Scientist: The site on this Nudix hydrolase domain-containing protein mixes arginines and glutamates with nonpolar side chains and exposed loop backbone. A binder has to cover the nonpolar parts while finding partners for the charged and polar groups it takes out of water. Our starting design is a helical minibinder of 94 residues.

The target sequence is: MSDDIQDHGPVRDASVVVARDADGLVAVLSADFPRHGGEYLFLPGGRREAGETAEGCARRELREEAGVMAETWRSLGSYAMTLGSTARVHLFEARRLTVGPQELTPTEQDFKLLWWSMGDAIDAVGQGRFLLPAGPLALLLADRGPGASPSRTCDDGED

The starting binder is: NNLTKKEKKIIELLEEMIKVFEESAKKAKKKAAKESMEDIVKLAKNAVKEIENGQYDKMFVELVLNEAEYAFFKYLPDNKELLKILNELEEVLQ

This is the structural model for those sequences.
């Protein structure tokens, strides 16, 4: 087994976004995942198209899946998706939202858009209701806030 | 000759997957869907070549499976043939 990840072909980066409105509510999606035994939560996101930046991808996916555009964006970081690939998931927080209709494909018609408090979204993380880890990580990172006092960094991770 | 029964089954499933994604990419209307499925075809073809050259890499085949599972969920959730391929590939890799 090599120490390096081999380049076996194209695997595109992904983006995931925590979109928070003026009241602090988060755009959360729900859908059925039959291979995983039921309904799970996820955040708007998807794979980059050729020529897109990570933020461009996040903007497009937010608009398509949630019908949301946002004026303010900050990166929450990026992480490998698996050990077998160099592709990364890029996490964003988006604010100053404009809400319109979703642009779902026929195969996405069962996507349900929910607007939840950050607290409820994080409770759902603890209940195992998110299928993949990028959404939970983005929620936790966004909840810490870039301009908030650091005095409460241990509240979610204290136990 | 050089391939185990497991490796031969993996190649068979990857080649079935390639056919499904090639056909589906031709029908795709969104750029992201078409590009994703075309990328999976390239990955799967590379995995077949590596196995045929005696370089079976379970982690690489798992990557192909993960990419195909995402495309199944996002673009092809009603494709029963693909679902069967994904389930069989997952079972073989266990």
């Amino acid at each position: 087994m090599s120490d390096d990840i081999q380049d076996h072909g194209p695997v595109r980066d992904a983006s995931v976004v925590v979109a928070r409105d003026a009241d602090g509510l988060v755009a959360v999606l729900s859908a059925d995942f039959p291979r995983h035994g039921g309904e799970y939560l996820f955040l708007p996101g998807g794979r980059r198209e050729a020529g897109e930046t990570a933020e461009g991808c996040a903007r497009r996916e937010l608009r398509e899946e949630a019908g949301v555009m946002a004026e303010t964006w900050r990166s929450l970081g990026s992480y490998a998706m698996t050990l077998g690939s160099t592709a990364r998931v890029h996490l964003f927080e988006a604010r100053r939202l404009t809400v319109g209709p979703q642009e779902l494909t026929p195969t996405e018609q069962d996507f349900k858009l929910l607007w939840w408090s950050m607290g409820d979204a994080i409770d759902a993380v603890g209940q195992g209701r998110f299928l993949l880890p990028a959404g939970p990580l983005a929620l936790l990172l966004a909840d810490r806030g870039p301009g908030a006092s650091p005095s409460r960094t241990c509240d979610d991770g204290e136990d | 000759n050089n391939l185990t029964k497991k490796e031969k089954k993996i190649i068979e499933l990857l080649e079935e997957m390639i056919k499904v994604f090639e056909e589906s990419a031709k029908k795709a209307k969104k750029k992201a869907a078409k590009e994703s499925m075309e990328d999976i075809v390239k990955l799967a073809k590379n995995a077949v070549k590596e196995i045929e050259n005696g370089q079976y890499d379970k982690m690489f085949v798992e990557l192909v499976l993960n990419e195909a599972e995402y495309a199944f969920f996002k673009y092809l959730p009603d494709n029963k043939e693909l679902l069967k391929i994904l389930n069989e590939l997952e079972e073989v890799l266990q």

Colleague: That binder is the initial baseline, and each change is made to the best design so far. All the structures and outcomes we discuss are computed, not measured.

Scientist: What does L43D do, in the binder's second helix?

Colleague: It is predicted to destabilize the complex greatly. Leu43 lies against the target's Gly9, Pro10 and Val11, whereas the aspartate design cannot be placed reliably. That nonpolar stretch probably offers a carboxylate little in return for the water it sheds. Leu43 stays.

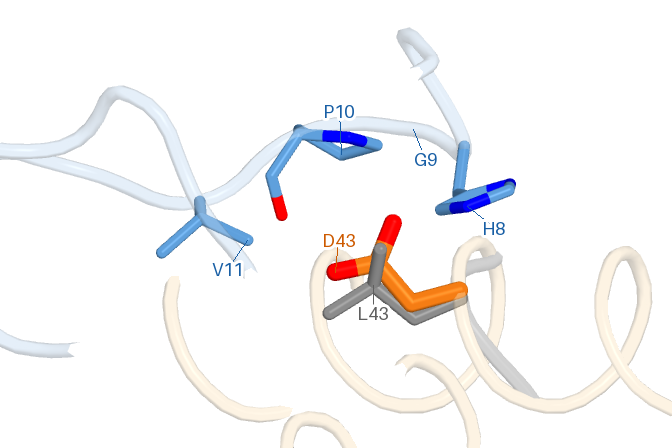
L43D laid onto the earlier pose near target His8, Gly9, Pro10 and Val11, with the old side chain gray, the new one orange and target residues blue. Only one of the repeated predictions is pictured each time, with dashes for its possible hydrogen bonds; the discussion ignores those that don't recur across predictions.

Scientist: And D39E, a turn earlier?

Colleague: That design is far less likely to bind, by the model. Asp39 touches target Pro10 and forms a salt bridge with target Arg12. Glutamate keeps the charge, yet no dependable arrangement emerges, so its extra methylene may put the carboxylate in the wrong place. The baseline stands.

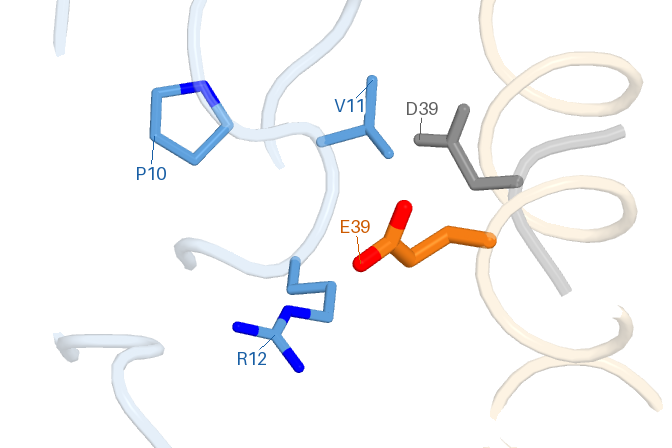
D39E beside target Pro10, Val11 and Arg12.

Scientist: What about E50D, near the end of that helix?

Colleague: It is predicted to destabilize the complex, so Glu50 remains. The glutamate hydrogen-bonds to target His8, while aspartate makes no lasting contact, presumably for lack of reach. Elsewhere, binder Phe72 loses touch with target Arg35.

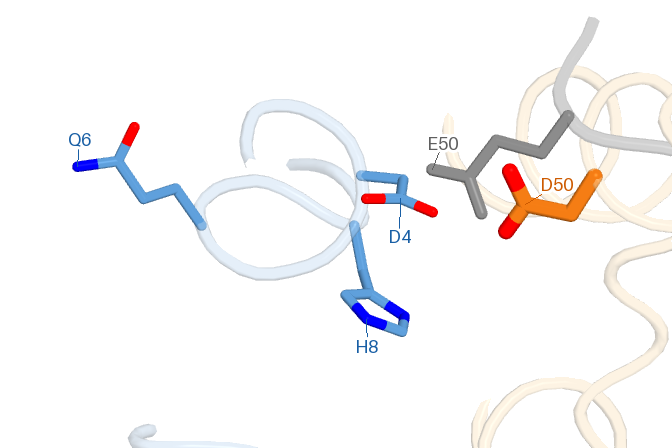
E50D with target Asp4, Gln6 and His8.

Scientist: How does E35W fare, early in the same helix?

Colleague: By the model, it is much less likely to bind, and it is dropped. Glu35 lies along target Arg12, pairs with its charge and hydrogen-bonds to the backbone of target Ala50. With tryptophan the binder's position is uncertain. Either the missing carboxylate or the bulky ring could be responsible.

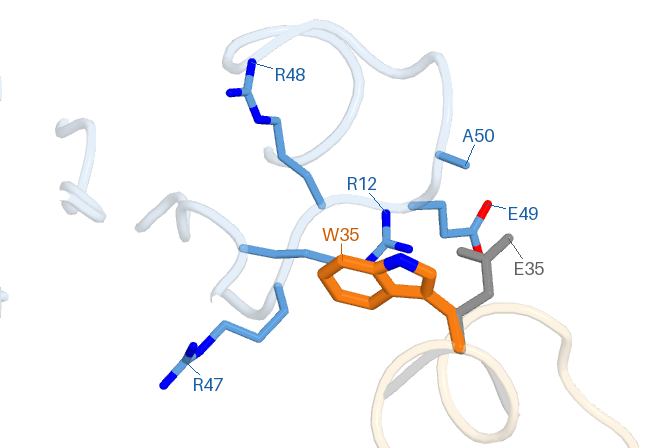
E35W laid onto the earlier pose, with target Arg12, Arg47, Arg48, Glu49 and Ala50.

Scientist: What happens with L63E, in the third helix?

Colleague: A large destabilization of the complex is predicted. Leu63 rests against target Val11 and Ser85, and the glutamate design finds no convincing fit. Neither neighbor can balance a negative charge, which probably makes glutamate costly to bury. The leucine is kept.

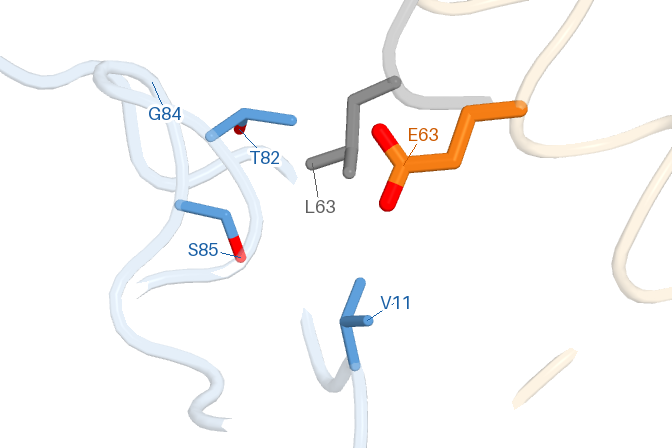
L63E near target Val11, Thr82, Gly84 and Ser85.

Scientist: And N46Q, back in the second helix?

Colleague: It leaves the binder far less likely to bind, by the model. Asn46 sits against target His8 and hydrogen-bonds to its backbone. Glutamine offers the same amide but yields no trustworthy placement, suggesting that the spacing suits the shorter side chain. Asn46 stays.

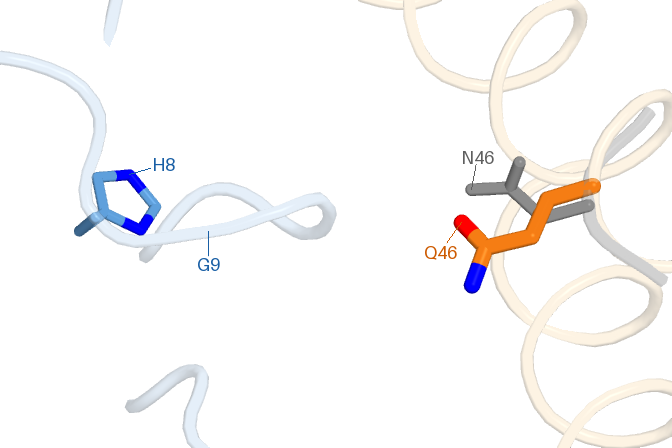
N46Q beside target His8 and Gly9.

Scientist: What does D39Y do?

Colleague: It is predicted to destabilize the complex severely and is set aside. Aspartate's contacts with target Pro10 and Arg12 give way to a poorly defined complex. A tyrosine ring can in principle stack on proline, but it cannot form the salt bridge and may be too large here.

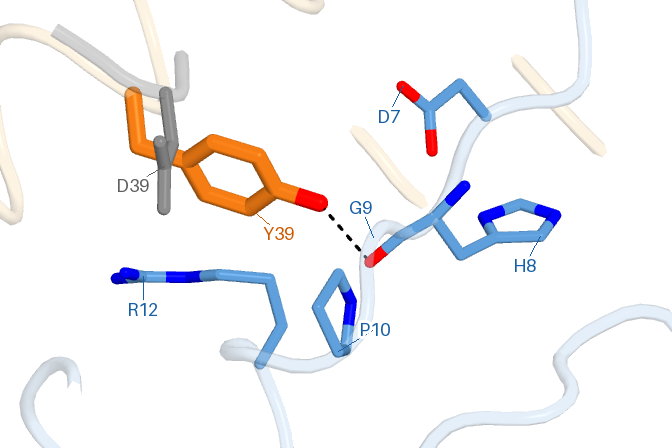
D39Y with target Asp7, His8, Gly9, Pro10 and Arg12.

Scientist: How about E69D, in the third helix?

Colleague: This design is far more likely to bind, by the model, and becomes the baseline. Like Glu69, Asp69 lies against target Arg35 and forms a salt bridge with it, but it also hydrogen-bonds to target His36. Nearby, binder Phe72 gains contact with target Pro34, and binder Phe73 with target Ala31 and Phe42. The shorter acid may let the helix settle closer, seating those rings more fully.

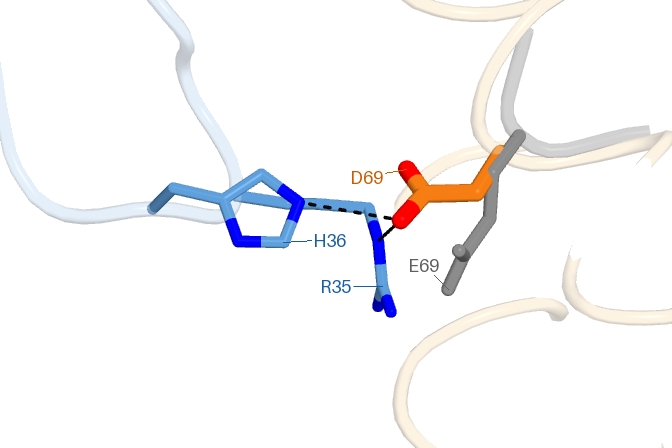
E69D beside target Arg35 and His36.

Scientist: With Asp69 in place, what does F60S do, earlier in that helix?

Colleague: The predicted stability of the complex is about the same. Serine touches target His8, as phenylalanine does, so the aromatic ring appears dispensable. The baseline keeps Phe60.

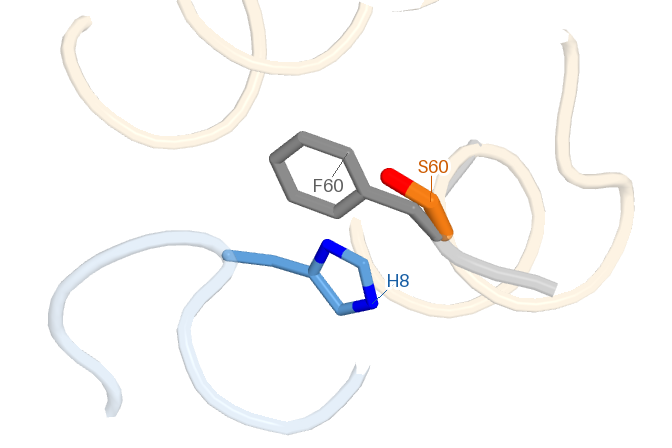
F60S next to target His8.

Scientist: And K84D, in the fourth helix?

Colleague: It is about as likely to bind as the baseline, by the model, and is not adopted. Neither residue has a steady partner on the target, which may be why reversing the charge is tolerated. Binder Leu63 loses its contact with target Val11, at no evident cost.

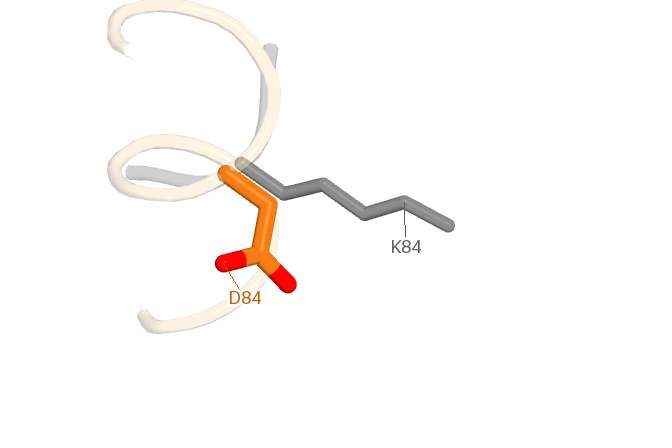
K84D, with no target residue close enough to draw.

Scientist: What does D39Y do on the baseline that carries Asp69?

Colleague: Again it is predicted to destabilize the complex greatly. Aspartate meets target Pro10 and Arg12, while tyrosine leaves the binder without a reliable position. The added contacts around Asp69 apparently cannot compensate, and Asp39 stays.

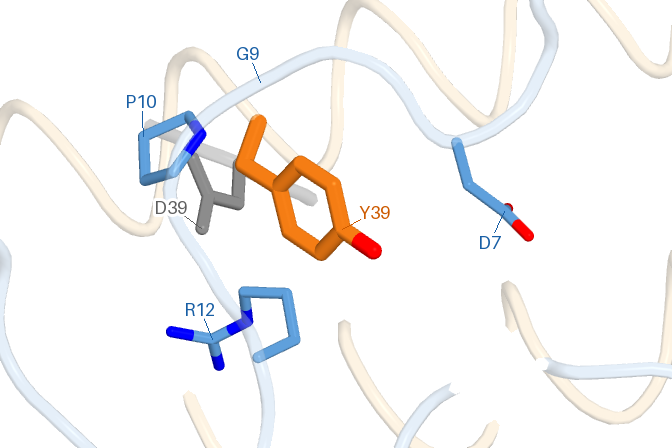
D39Y with target Asp7, Gly9, Pro10 and Arg12.

Scientist: What about K42I, in the second helix?

Colleague: The change is predicted to stabilize the complex, and it joins Asp69 in the baseline. Both lysine and isoleucine lean on target Pro10, so the contacts alone do not explain the gain. A branched hydrocarbon may suit the proline ring better than a flexible, charged chain does.

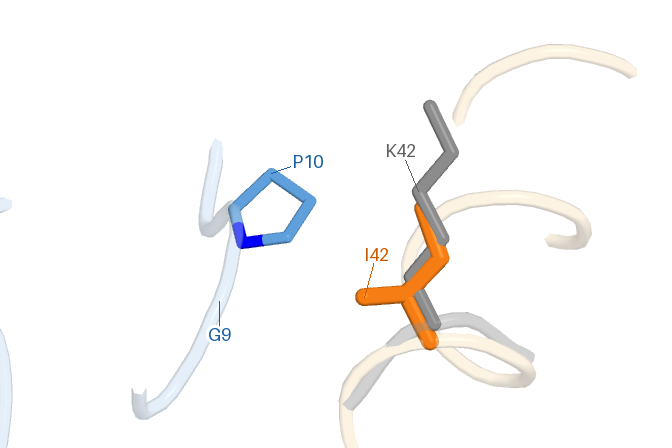
K42I beside target Gly9 and Pro10.

Scientist: How does E35M fare?

Colleague: By the model, that design is much less likely to bind. Methionine touches target Arg12, Glu49 and Ala50, but lacks glutamate's salt bridge to Arg12 and its hydrogen bond to the Ala50 backbone. Binder Lys31 also loses its bond to that backbone, binder Phe73 parts from target Ala31, and binder Lys74 loses its salt bridge with target Glu108. Taken with the tryptophan result, this suggests that nonpolar contact cannot replace the carboxylate. Glu35 is kept.

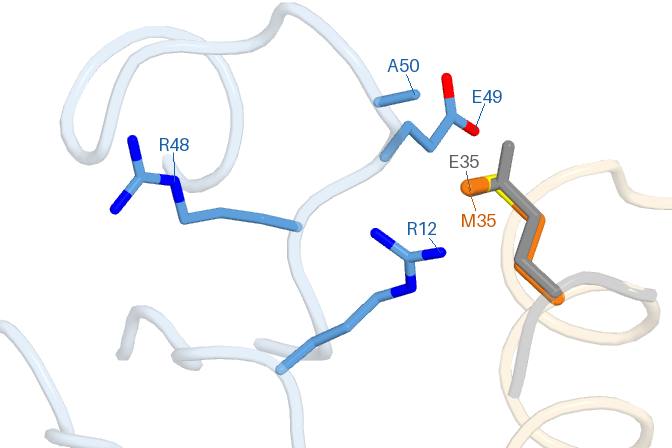
E35M among target Arg12, Arg48, Glu49 and Ala50.

Scientist: And A33G, near the start of the second helix?

Colleague: It is predicted neither to stabilize nor to destabilize the complex appreciably. Neither residue holds a contact with the target. Glycine generally favors a helix less than alanine, but no penalty shows here. Ala33 remains.

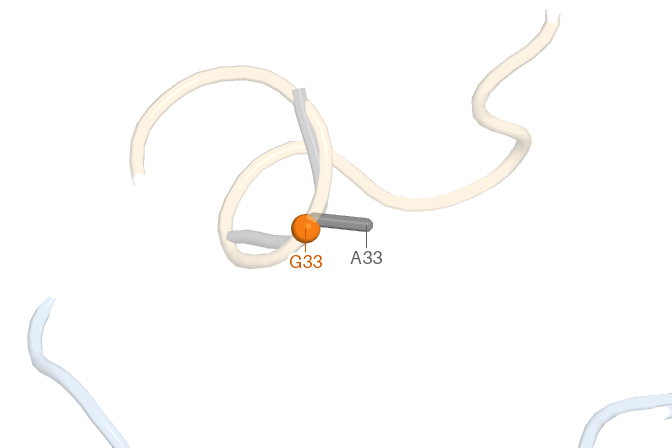
A33G, with no target residue near enough to show.

Scientist: What does K9R do, in the binder's first helix?

Colleague: The modelled likelihood of binding hardly moves. Arginine preserves the positive charge and, like lysine, does not steadily engage the target. The baseline retains Lys9.

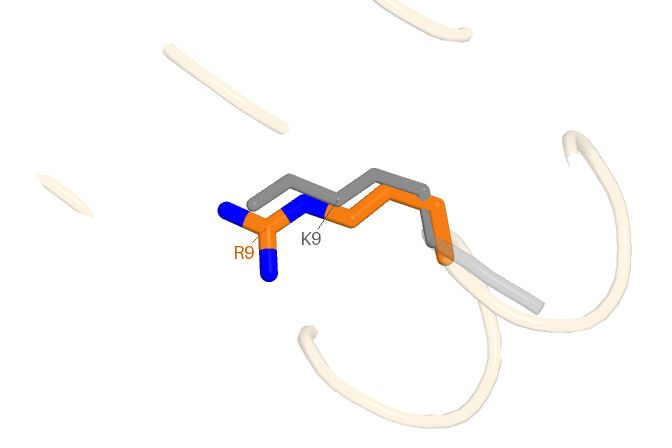
K9R, with no target residue within drawing range.

Scientist: What happens with E90K, in the fourth helix?

Colleague: It is predicted to destabilize the complex sharply. Glu90 forms a salt bridge with target Arg35, whereas lysine puts a positive charge beside that arginine. Trading attraction for repulsion is the likely cause, although binder Glu67 also loses contact with target Val11. Glu90 stays.

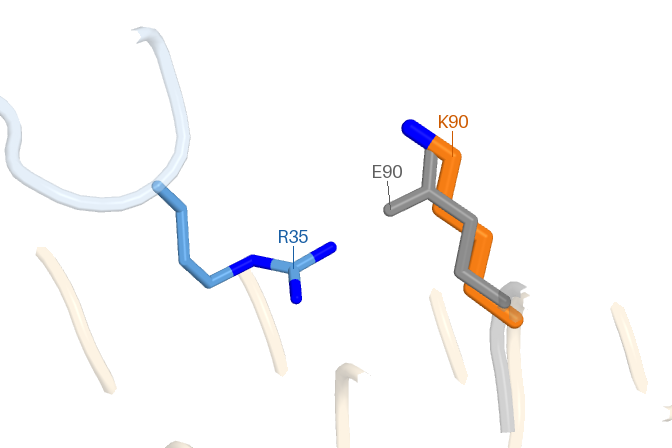
E90K next to target Arg35.

Scientist: How about K34R, in the second helix?

Colleague: By the model, it is roughly as likely to bind as before, and Lys34 is retained. Although the position adjoins the binder's Glu35, neither lysine nor arginine makes a persistent target contact. Consecutive side chains on a helix point in different directions, so they can have very different roles.

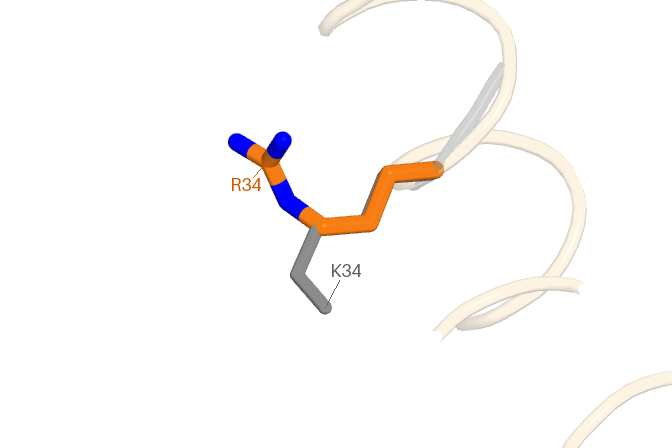
K34R, with no target residue close enough to appear.

Scientist: And V48I, farther along that helix?

Colleague: The complex is predicted to be about equally stable. Valine has no steady contact with the target, and the slightly larger isoleucine adds none. Val48 stays.

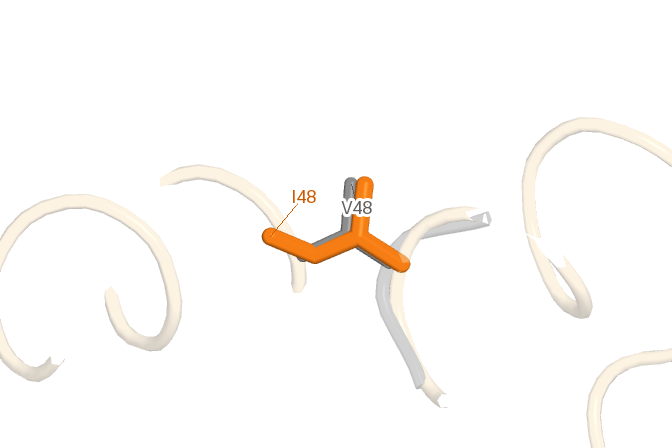
V48I, with no target residue near enough to draw.

Scientist: Which design comes out best overall?

Colleague: The one carrying E69D and K42I. By the model, it is far more likely to bind than the starting design, and its interface is predicted with confidence.

Its sequence is: NNLTKKEKKIIELLEEMIKVFEESAKKAKKKAAKESMEDIVILAKNAVKEIENGQYDKMFVELVLNEADYAFFKYLPDNKELLKILNELEEVLQ

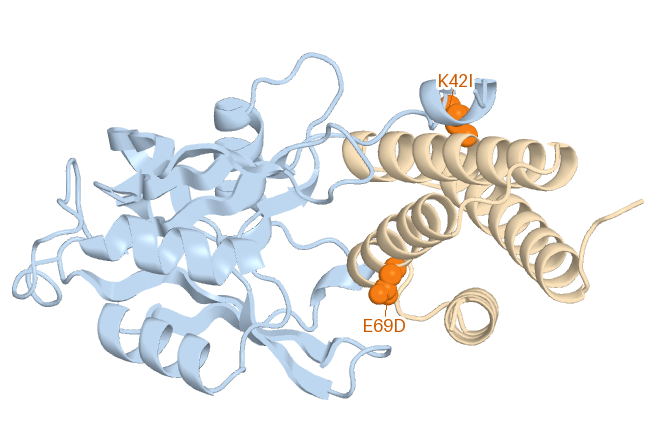
The whole final complex, with the target pale blue, the binder pale orange and the side chains changed by E69D and K42I as orange spheres.

Scientist: So what does this target want from a binder?

Colleague: The predictions favor acids of particular lengths facing its arginines. Binder Glu35 and Asp39 pair with target Arg12, and binder Asp69 and Glu90 with target Arg35. Aspartate is favored over glutamate at both 39 and 69. At 50 the longer glutamate is preferred, though its bond to target His8 does not persist in the best design.

Along the target loop from His8 to Val11, the predictions favor nonpolar side chains, namely binder Ile42, Leu43 and Leu63, with the short amide of Asn46 bonding to the loop's backbone. In the modelled interface, binder Phe73 also nestles among target Ala31, Phe33, Phe42 and Phe111, binder Glu67 pairs with target Arg47, and binder Lys74 meets target Glu61, Glu65 and Glu108. No design changes those three binder residues, so their importance is inferred from contacts alone.

On the binder, the predictions argue against acids at 43 or 63, a positive charge at 90, large uncharged replacements at 35 or 39, and longer side chains at 39 or 46. They are largely indifferent to serine at 60 and to the changes at 9, 33, 34, 48 and 84, where the side chains have no steady target partner.